The binder covers a broad surface of a GNAT family acetyltransferase from Aerococcus: an exposed strand edge, an adjoining sheet face rich in hydrophobic side chains, and loops bearing charged residues.

Target sequence: MVYFCRDQAGQLIGFAALLLEDIISNAYFGPFLSTVYVNPSCRKQGFSYQLVNEIELFAKHIGYTKIYTITQHVGLYEKMNYHFFCQGVDDMGRDVRVLEKNLSIDK

Starting minibinder, 81 residues: NIAVELIGIDAEELIEAQKNYKPDELPPDLKKSYELLVSLFLEFFGGNKEMKSKIKKIVAAKSRSAVEDILRAVRTWVYNQ

Predicted structure:
């Protein structure tokens, strides 16, 4: 699933994806919250939280109890109740952190 | 400041279908979804000549990997921002 987001002026300001496979080869887990982006001028207004929430609701709706994301950032996804799962290397050879969120925890 | 419109495209359905179909061979509803996905990324990258060129090149190749290739290109761009 890919969600695109428009503002009140109809401008396309961001997107996010739910993918079964992401940048880690031989991943035995998933699905992945991937490709989250909001235009810099629209940041800190809750659009990224809204996109991530819609992805999580969709993943839960189709039967997943957990969701993963792969990032080099610290703090961003932890604020959304993601927690450290493992360390990995992406398909470009970069060191990355894999974070996990439990979707079966109520609200 | 909630988004006014959320547009969802089932990229996993497209990826699965493209295992058997090139983009021009997709069933009508899936072809429409593919074209919308491409259109939205081209609109988003309207001021980015490099990304537009990459996406257009992927589309022109008409490969069974087109959706995955577009998503990988976009993901790489996001990670470099």

The binder's strand pairs with the backbone of target V2, F4 and R6. Its helix 2 lies over target F4, L12 and F15, while helix 4 reaches from target F15 and Y37 to the loops around D22 and R94. All structures and effects on binding described here come from computation, not experiment. Each variant is made from the baseline, the best design so far, and compared with it.

## Variant 1

Problem: Categorise E5T+T76I: affinity-enhancing, affinity-reducing, or affinity-neutral?

Solution: Affinity-enhancing, by prediction, and both mutations enter the baseline. On the strand, T5 keeps the backbone hydrogen bond to target R6 but gives up the salt bridge. In helix 4, I76 only grazes target M92, where threonine packed. Binder I2 gains a backbone hydrogen bond to target Q50, but these contacts do not clearly explain the improvement.

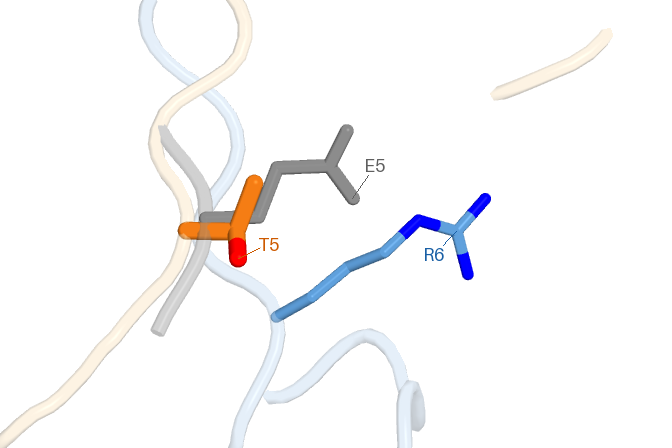
E5T beside target R6, with the old side chain gray, the new one orange and target residues blue. The close-ups each come from a single predicted structure, whose polar contacts are dashed; the description keeps to bonds found in a majority of the models.

## Variant 2

Problem: Is binding preserved, improved, or reduced following L37V?

Solution: Reduced, in the model, so L37 stays. This helix 2 leucine rests on target V2 and F4, whereas valine hardly reaches F4 and is probably too short for the patch. Binder I2 also loses its contacts with target Q45 and Q50.

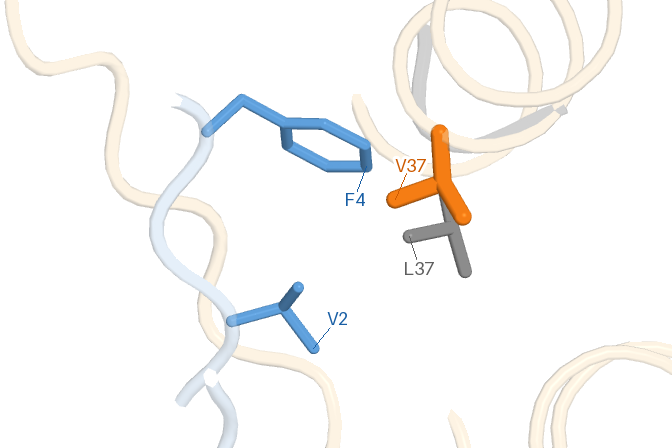
L37V with target V2 and F4.

## Variant 3

Problem: Is Y79M a neutral change as far as binding goes?

Solution: No, it is predicted to be beneficial and joins the baseline. In helix 4, methionine keeps tyrosine's contacts with target I23 and R94 and adds M92. A flexible chain may fit between these loops better than a rigid ring.

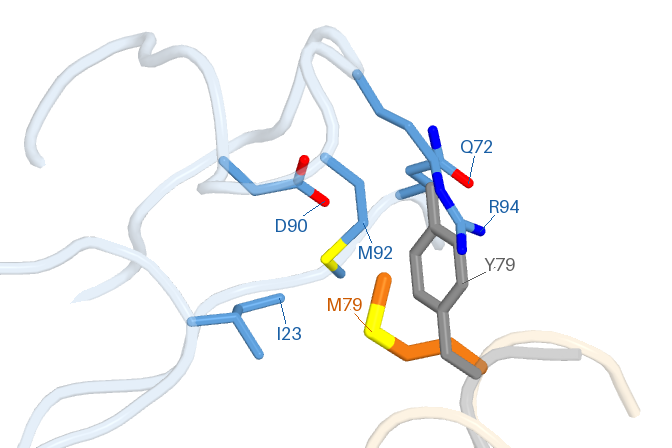
Y79M among target I23, M92 and R94.

## Variant 4

Problem: Does D10M+L37I make this binder stickier?

Solution: No, it is modelled as about equally sticky, and the baseline stands. Loop residue M10 lies against target M1 and F58, where aspartate only brushed M1. I37 retains leucine's contacts with target V2 and F4, as valine did not.

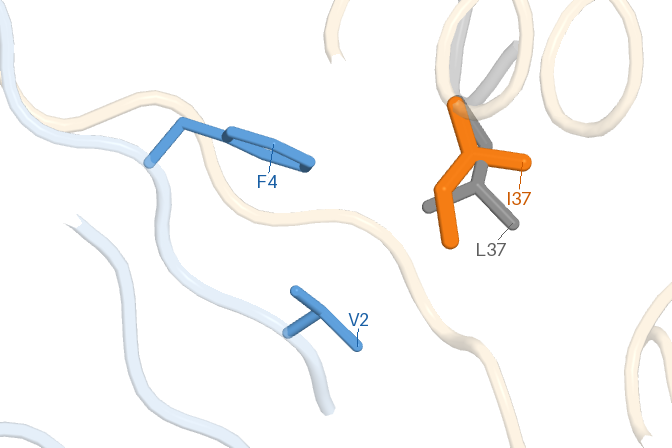
L37I with target V2 and F4.

## Variant 5

Problem: Does I2T+A11R compromise recognition of the target?

Solution: Yes, predicted recognition suffers, and neither mutation is kept. In the N-terminal loop, T2 trades packing against target Q45 and G46 for a backbone hydrogen bond to Q50. In helix 1, R11 presses on target M1, V2 and L19, which alanine scarcely reached, and forms a salt bridge with E21. Other contacts shift, with binder L37 and L71 losing target V2 and L19 respectively, which may outweigh the gains.

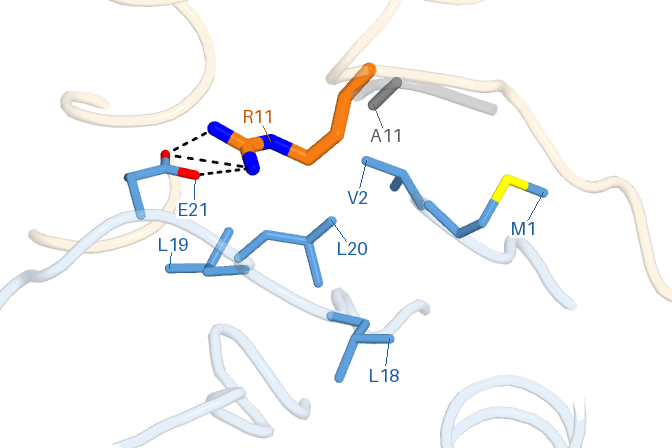
A11R near target M1, V2, L19 and E21.

## Variant 6

Problem: Does the F44H+R72L variant lose affinity?

Solution: No, computed affinity is preserved, and the baseline is unchanged. In helix 2, H44 keeps target F15 and Y37 but releases L12 and N39. In helix 4, L72 forfeits the salt bridge to target D91. The contacts leave it unclear why these losses are tolerated.

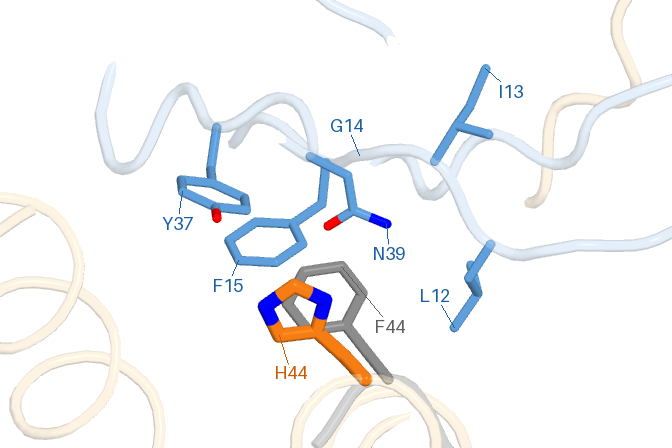
F44H with target L12, F15, Y37 and N39.

## Variant 7

Problem: Is I9F+R72Y affinity-enhancing, affinity-reducing, or affinity-neutral?

Solution: Affinity-reducing in the prediction, so it is dropped. On the strand, F9 still bonds to the backbone of target V2 and contacts F4, but binder L37 loses target V2. Y72 gives up the salt bridge to target D91. Since variant 6 tolerates that loss, crowding by the ring at position 9 is a plausible cause.

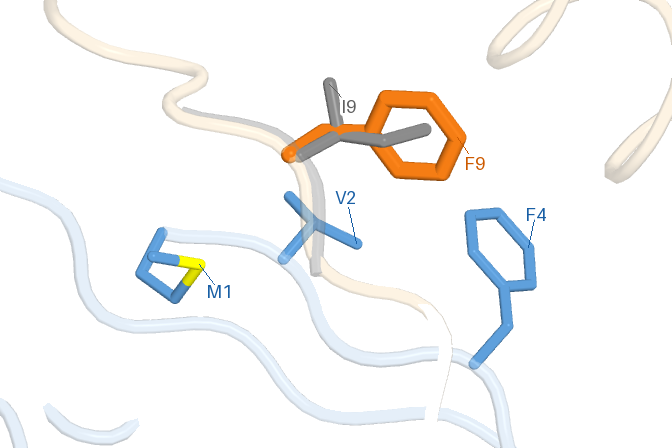
I9F beside target M1, V2 and F4.

## Variant 8

Problem: Is binding preserved, improved, or reduced following D10I+E43Q?

Solution: Predicted binding is reduced, and the baseline holds. I10 gains packing against target M1 and F58, but its neighbour I9 slips off target F4. In helix 2, Q43 replaces the salt bridge to target R6 with a hydrogen bond to the backbone of G10. Either loss could matter.

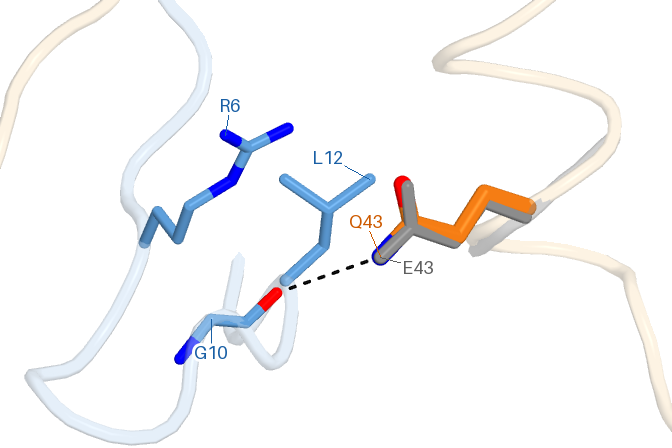
E43Q with target R6, G10 and L12.

## Variant 9

Problem: Is V4L+V74M neutral for binding?

Solution: No, it is computed to be detrimental and is discarded. Loop residue L4 meets target C5 and F47, and M74 in helix 4 meets target F15 and T35, just as the baseline's valines do. The added bulk may displace other residues, since binder I2 loses target G46 and binder L37 loses target V2.

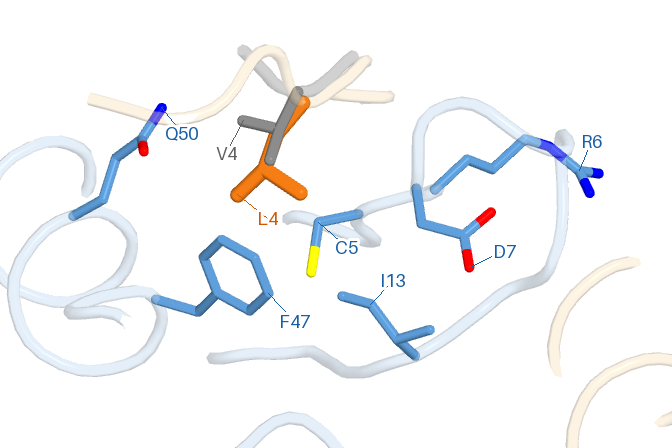
V4L near target C5, F47 and Q50.

## Variant 10

Problem: Does I9T+V74L make the binder stickier?

Solution: No, it is predicted to be far less sticky, and neither mutation is kept. T9 preserves strand pairing but loses the packing against target F4, while L74 keeps valine's partners, target F15 and T35. A small polar group probably covers F4 poorly, though extra bulk at binder position 74 may contribute.

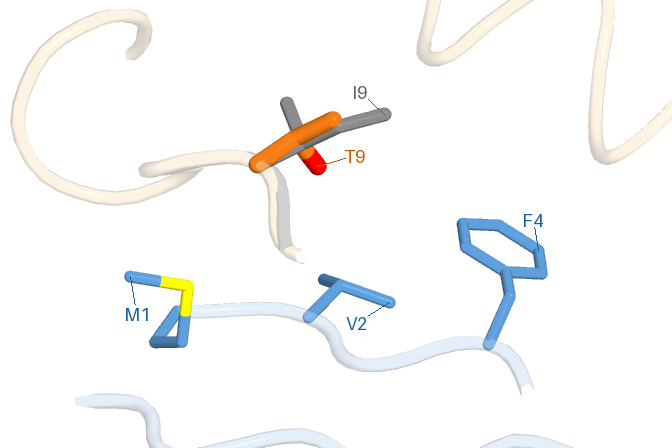
I9T beside target M1, V2 and F4.

## Variant 11

Problem: Does I9F+R75Y compromise recognition?

Solution: Yes, modelled recognition is severely compromised, so the baseline stays. From helix 4, R75 forms a salt bridge with target D22, hydrogen bonds to S34 and the I70 backbone, and packs against I23 and T35. Tyrosine only skims this site. F9 keeps isoleucine's contacts, as in variant 7, so the steeper fall here suggests that arginine's network matters.

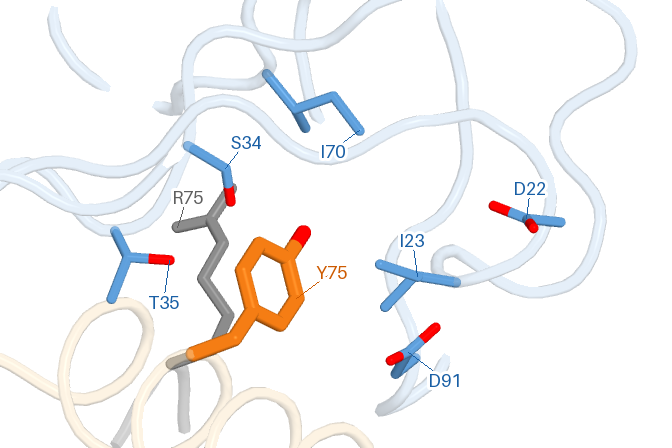
R75Y among target D22, I23, S34, T35 and I70.

## Variant 12

Problem: Does the I9V+M79R variant lose affinity?

Solution: Yes, predicted affinity falls, and the variant is set aside. V9 keeps the strand pairing but no longer reaches target F4. R79 exchanges methionine's packing for salt bridges to target D90 and D91, while bringing its positive charge close to R94. Both lost packing and repulsion may contribute.

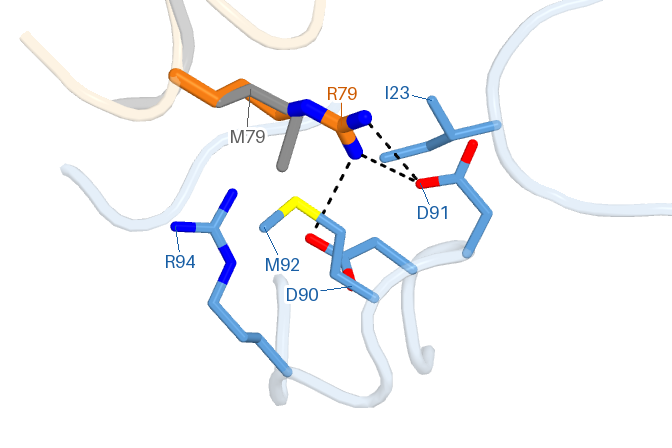
M79R with target D90, D91, M92 and R94.

## Variant 13

Problem: Categorise I2R+F41M: affinity-enhancing, affinity-reducing, or affinity-neutral?

Solution: Affinity-neutral, as computed, and it is not carried forward. R2 keeps target F47 but leaves Q45 and G46. In helix 2, M41 holds target F4 but loses F15, which other binder residues still cover, perhaps softening the loss.

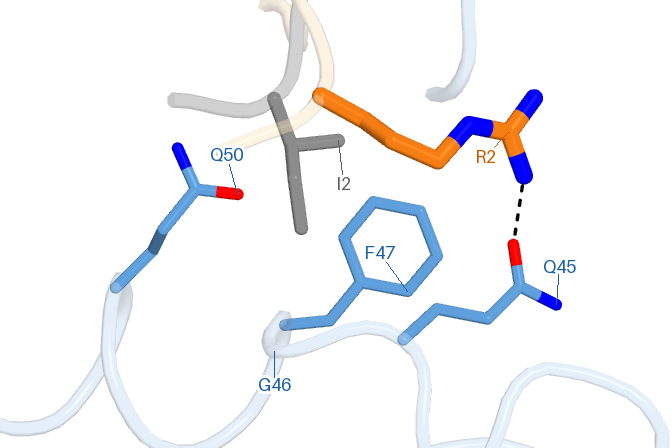
I2R near target Q45, G46, F47 and Q50.

## Variant 14

Problem: Is binding preserved, improved, or reduced following I2P+I76E?

Solution: Improved, by prediction, making this the new baseline. P2 gives up packing against target Q45, G46 and F47 and merely brushes Q50. E76 swaps contact with target M92 for a salt bridge to R94. Charge pairing is a plausible benefit, but proline may also stiffen the binder's loop, and neither mutation is tested alone.

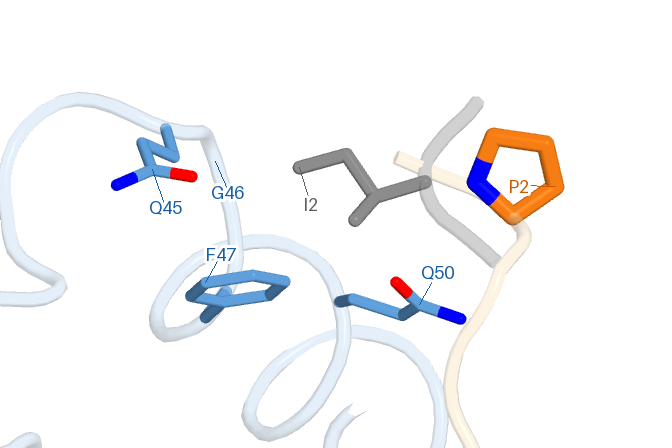
I2P near target Q45, G46, F47 and Q50.

## Variant 15

Problem: Is Y21H+S33K a neutral change for binding?

Solution: Yes, neutral in the model, and the baseline remains. Neither loop position 21 nor helix 2 position 33 makes a lasting contact with the target, before or after mutation.

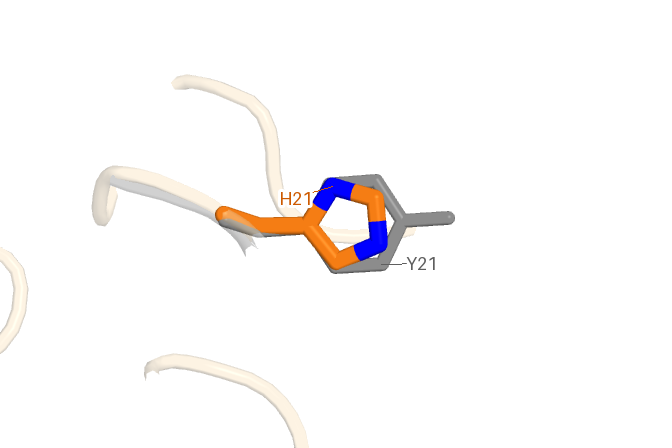
Y21H, with no target residue near enough to draw.

## Variant 16

Problem: Does V4T+R72Y make the binder stickier?

Solution: No, it is expected to be about equally sticky and is not adopted. T4, similar in size to valine, keeps target C5 and F47 and adds a hydrogen bond to Q50. Y72 loses arginine's contacts with target D22, I23 and D91. The effects may cancel, or both may be small.

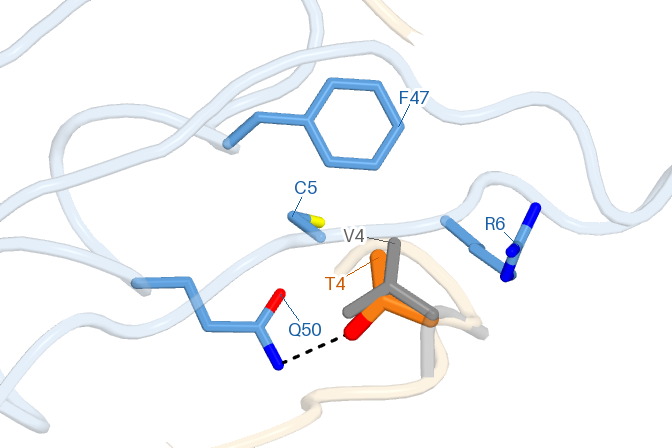
V4T with target C5, R6, F47 and Q50.

## Variant 17

Problem: Does L40Y compromise recognition?

Solution: No, predicted recognition is about the same, and L40 stays. Tyrosine sits against target F4 and L12 as leucine does, suggesting that this helix 2 site has room for a ring but gains little from one.

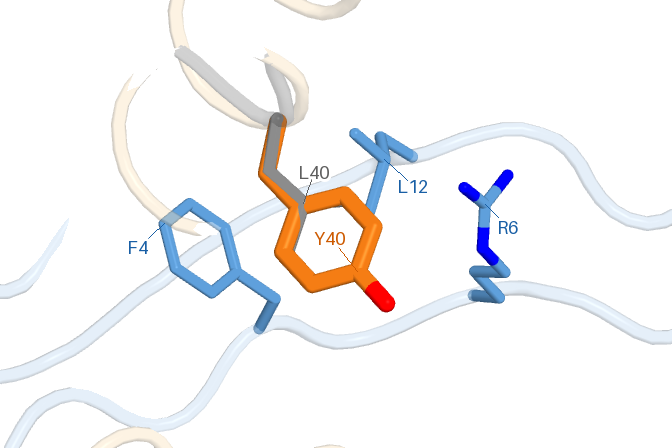
L40Y beside target F4, R6 and L12.

## Variant 18

Problem: Does the G8N+R75I variant lose affinity?

Solution: Yes, modelled affinity drops, and neither mutation is kept. On the strand, N8 packs against target M1 and Y3, which glycine hardly touched. I75 retains only target T35 from arginine's network, and binder E76 loses its salt bridge to target R94. As in variant 11, the missing polar contacts are a likely cause.

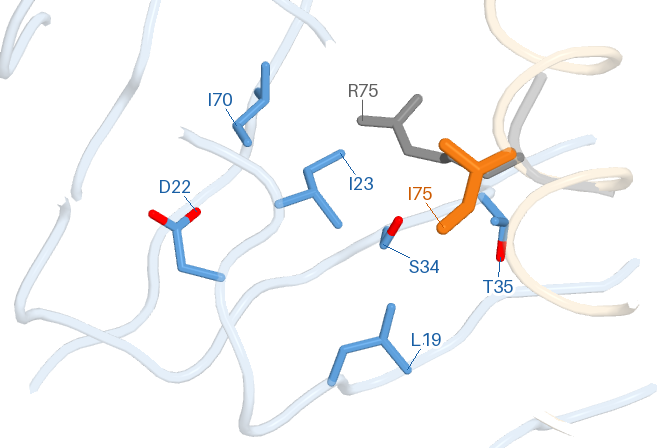
R75I among target D22, I23, S34, T35 and I70.

## Variant 19

Problem: Is D10L+R72N affinity-enhancing, affinity-reducing, or affinity-neutral?

Solution: Strongly affinity-reducing, by prediction, so it is dropped. In the baseline, D10 grazes target M1, and R72 engages target D22, I23 and D91. The variant cannot be placed reliably on the target, so its contacts are unknown. Both positions tolerate some other replacements, leaving the result unexplained.

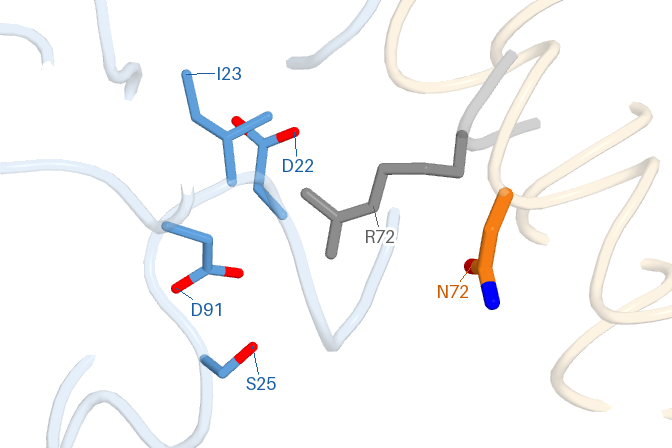
R72N, laid onto the baseline's pose, near target D22, I23, S25 and D91.

## What the target wants

The best design is variant 14, which differs from the start by I2P+E5T+T76E+Y79M. Its predicted binding is far better, and its interface is modelled with confidence.

Final sequence: NPAVTLIGIDAEELIEAQKNYKPDELPPDLKKSYELLVSLFLEFFGGNKEMKSKIKKIVAAKSRSAVEDILRAVREWVMNQ

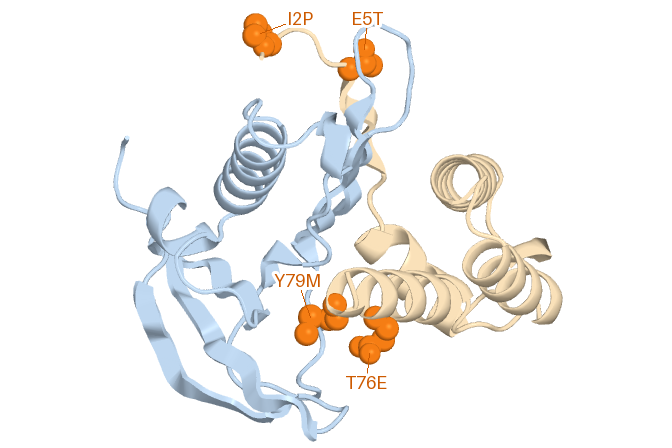
The final complex, with the target pale blue, the binder pale orange and side chains that differ from the start as orange spheres.

The predictions favor a binder whose positions 5, 7 and 9 pair with the target's strand edge, backed by closely fitting hydrophobic side chains. Isoleucine at 9 and leucine or isoleucine at 37 cover target F4, while valines suit positions 4 and 74. Binder positions 40, 41 and 44 also cover the sheet but appear more tolerant.

Around this core, they favor complementary charges: binder R75 at target D22 and S34, binder E43 at target R6, and binder E76 at target R94. Methionine at binder position 79, against the target's loops, is the only improvement isolated by a single mutation.

The predictions disfavor shortening L37 to valine. On the less certain evidence of paired mutations, they also disfavor replacing I9 or R75, enlarging V4 or V74, neutralising E43, and placing a positive charge beside target R94.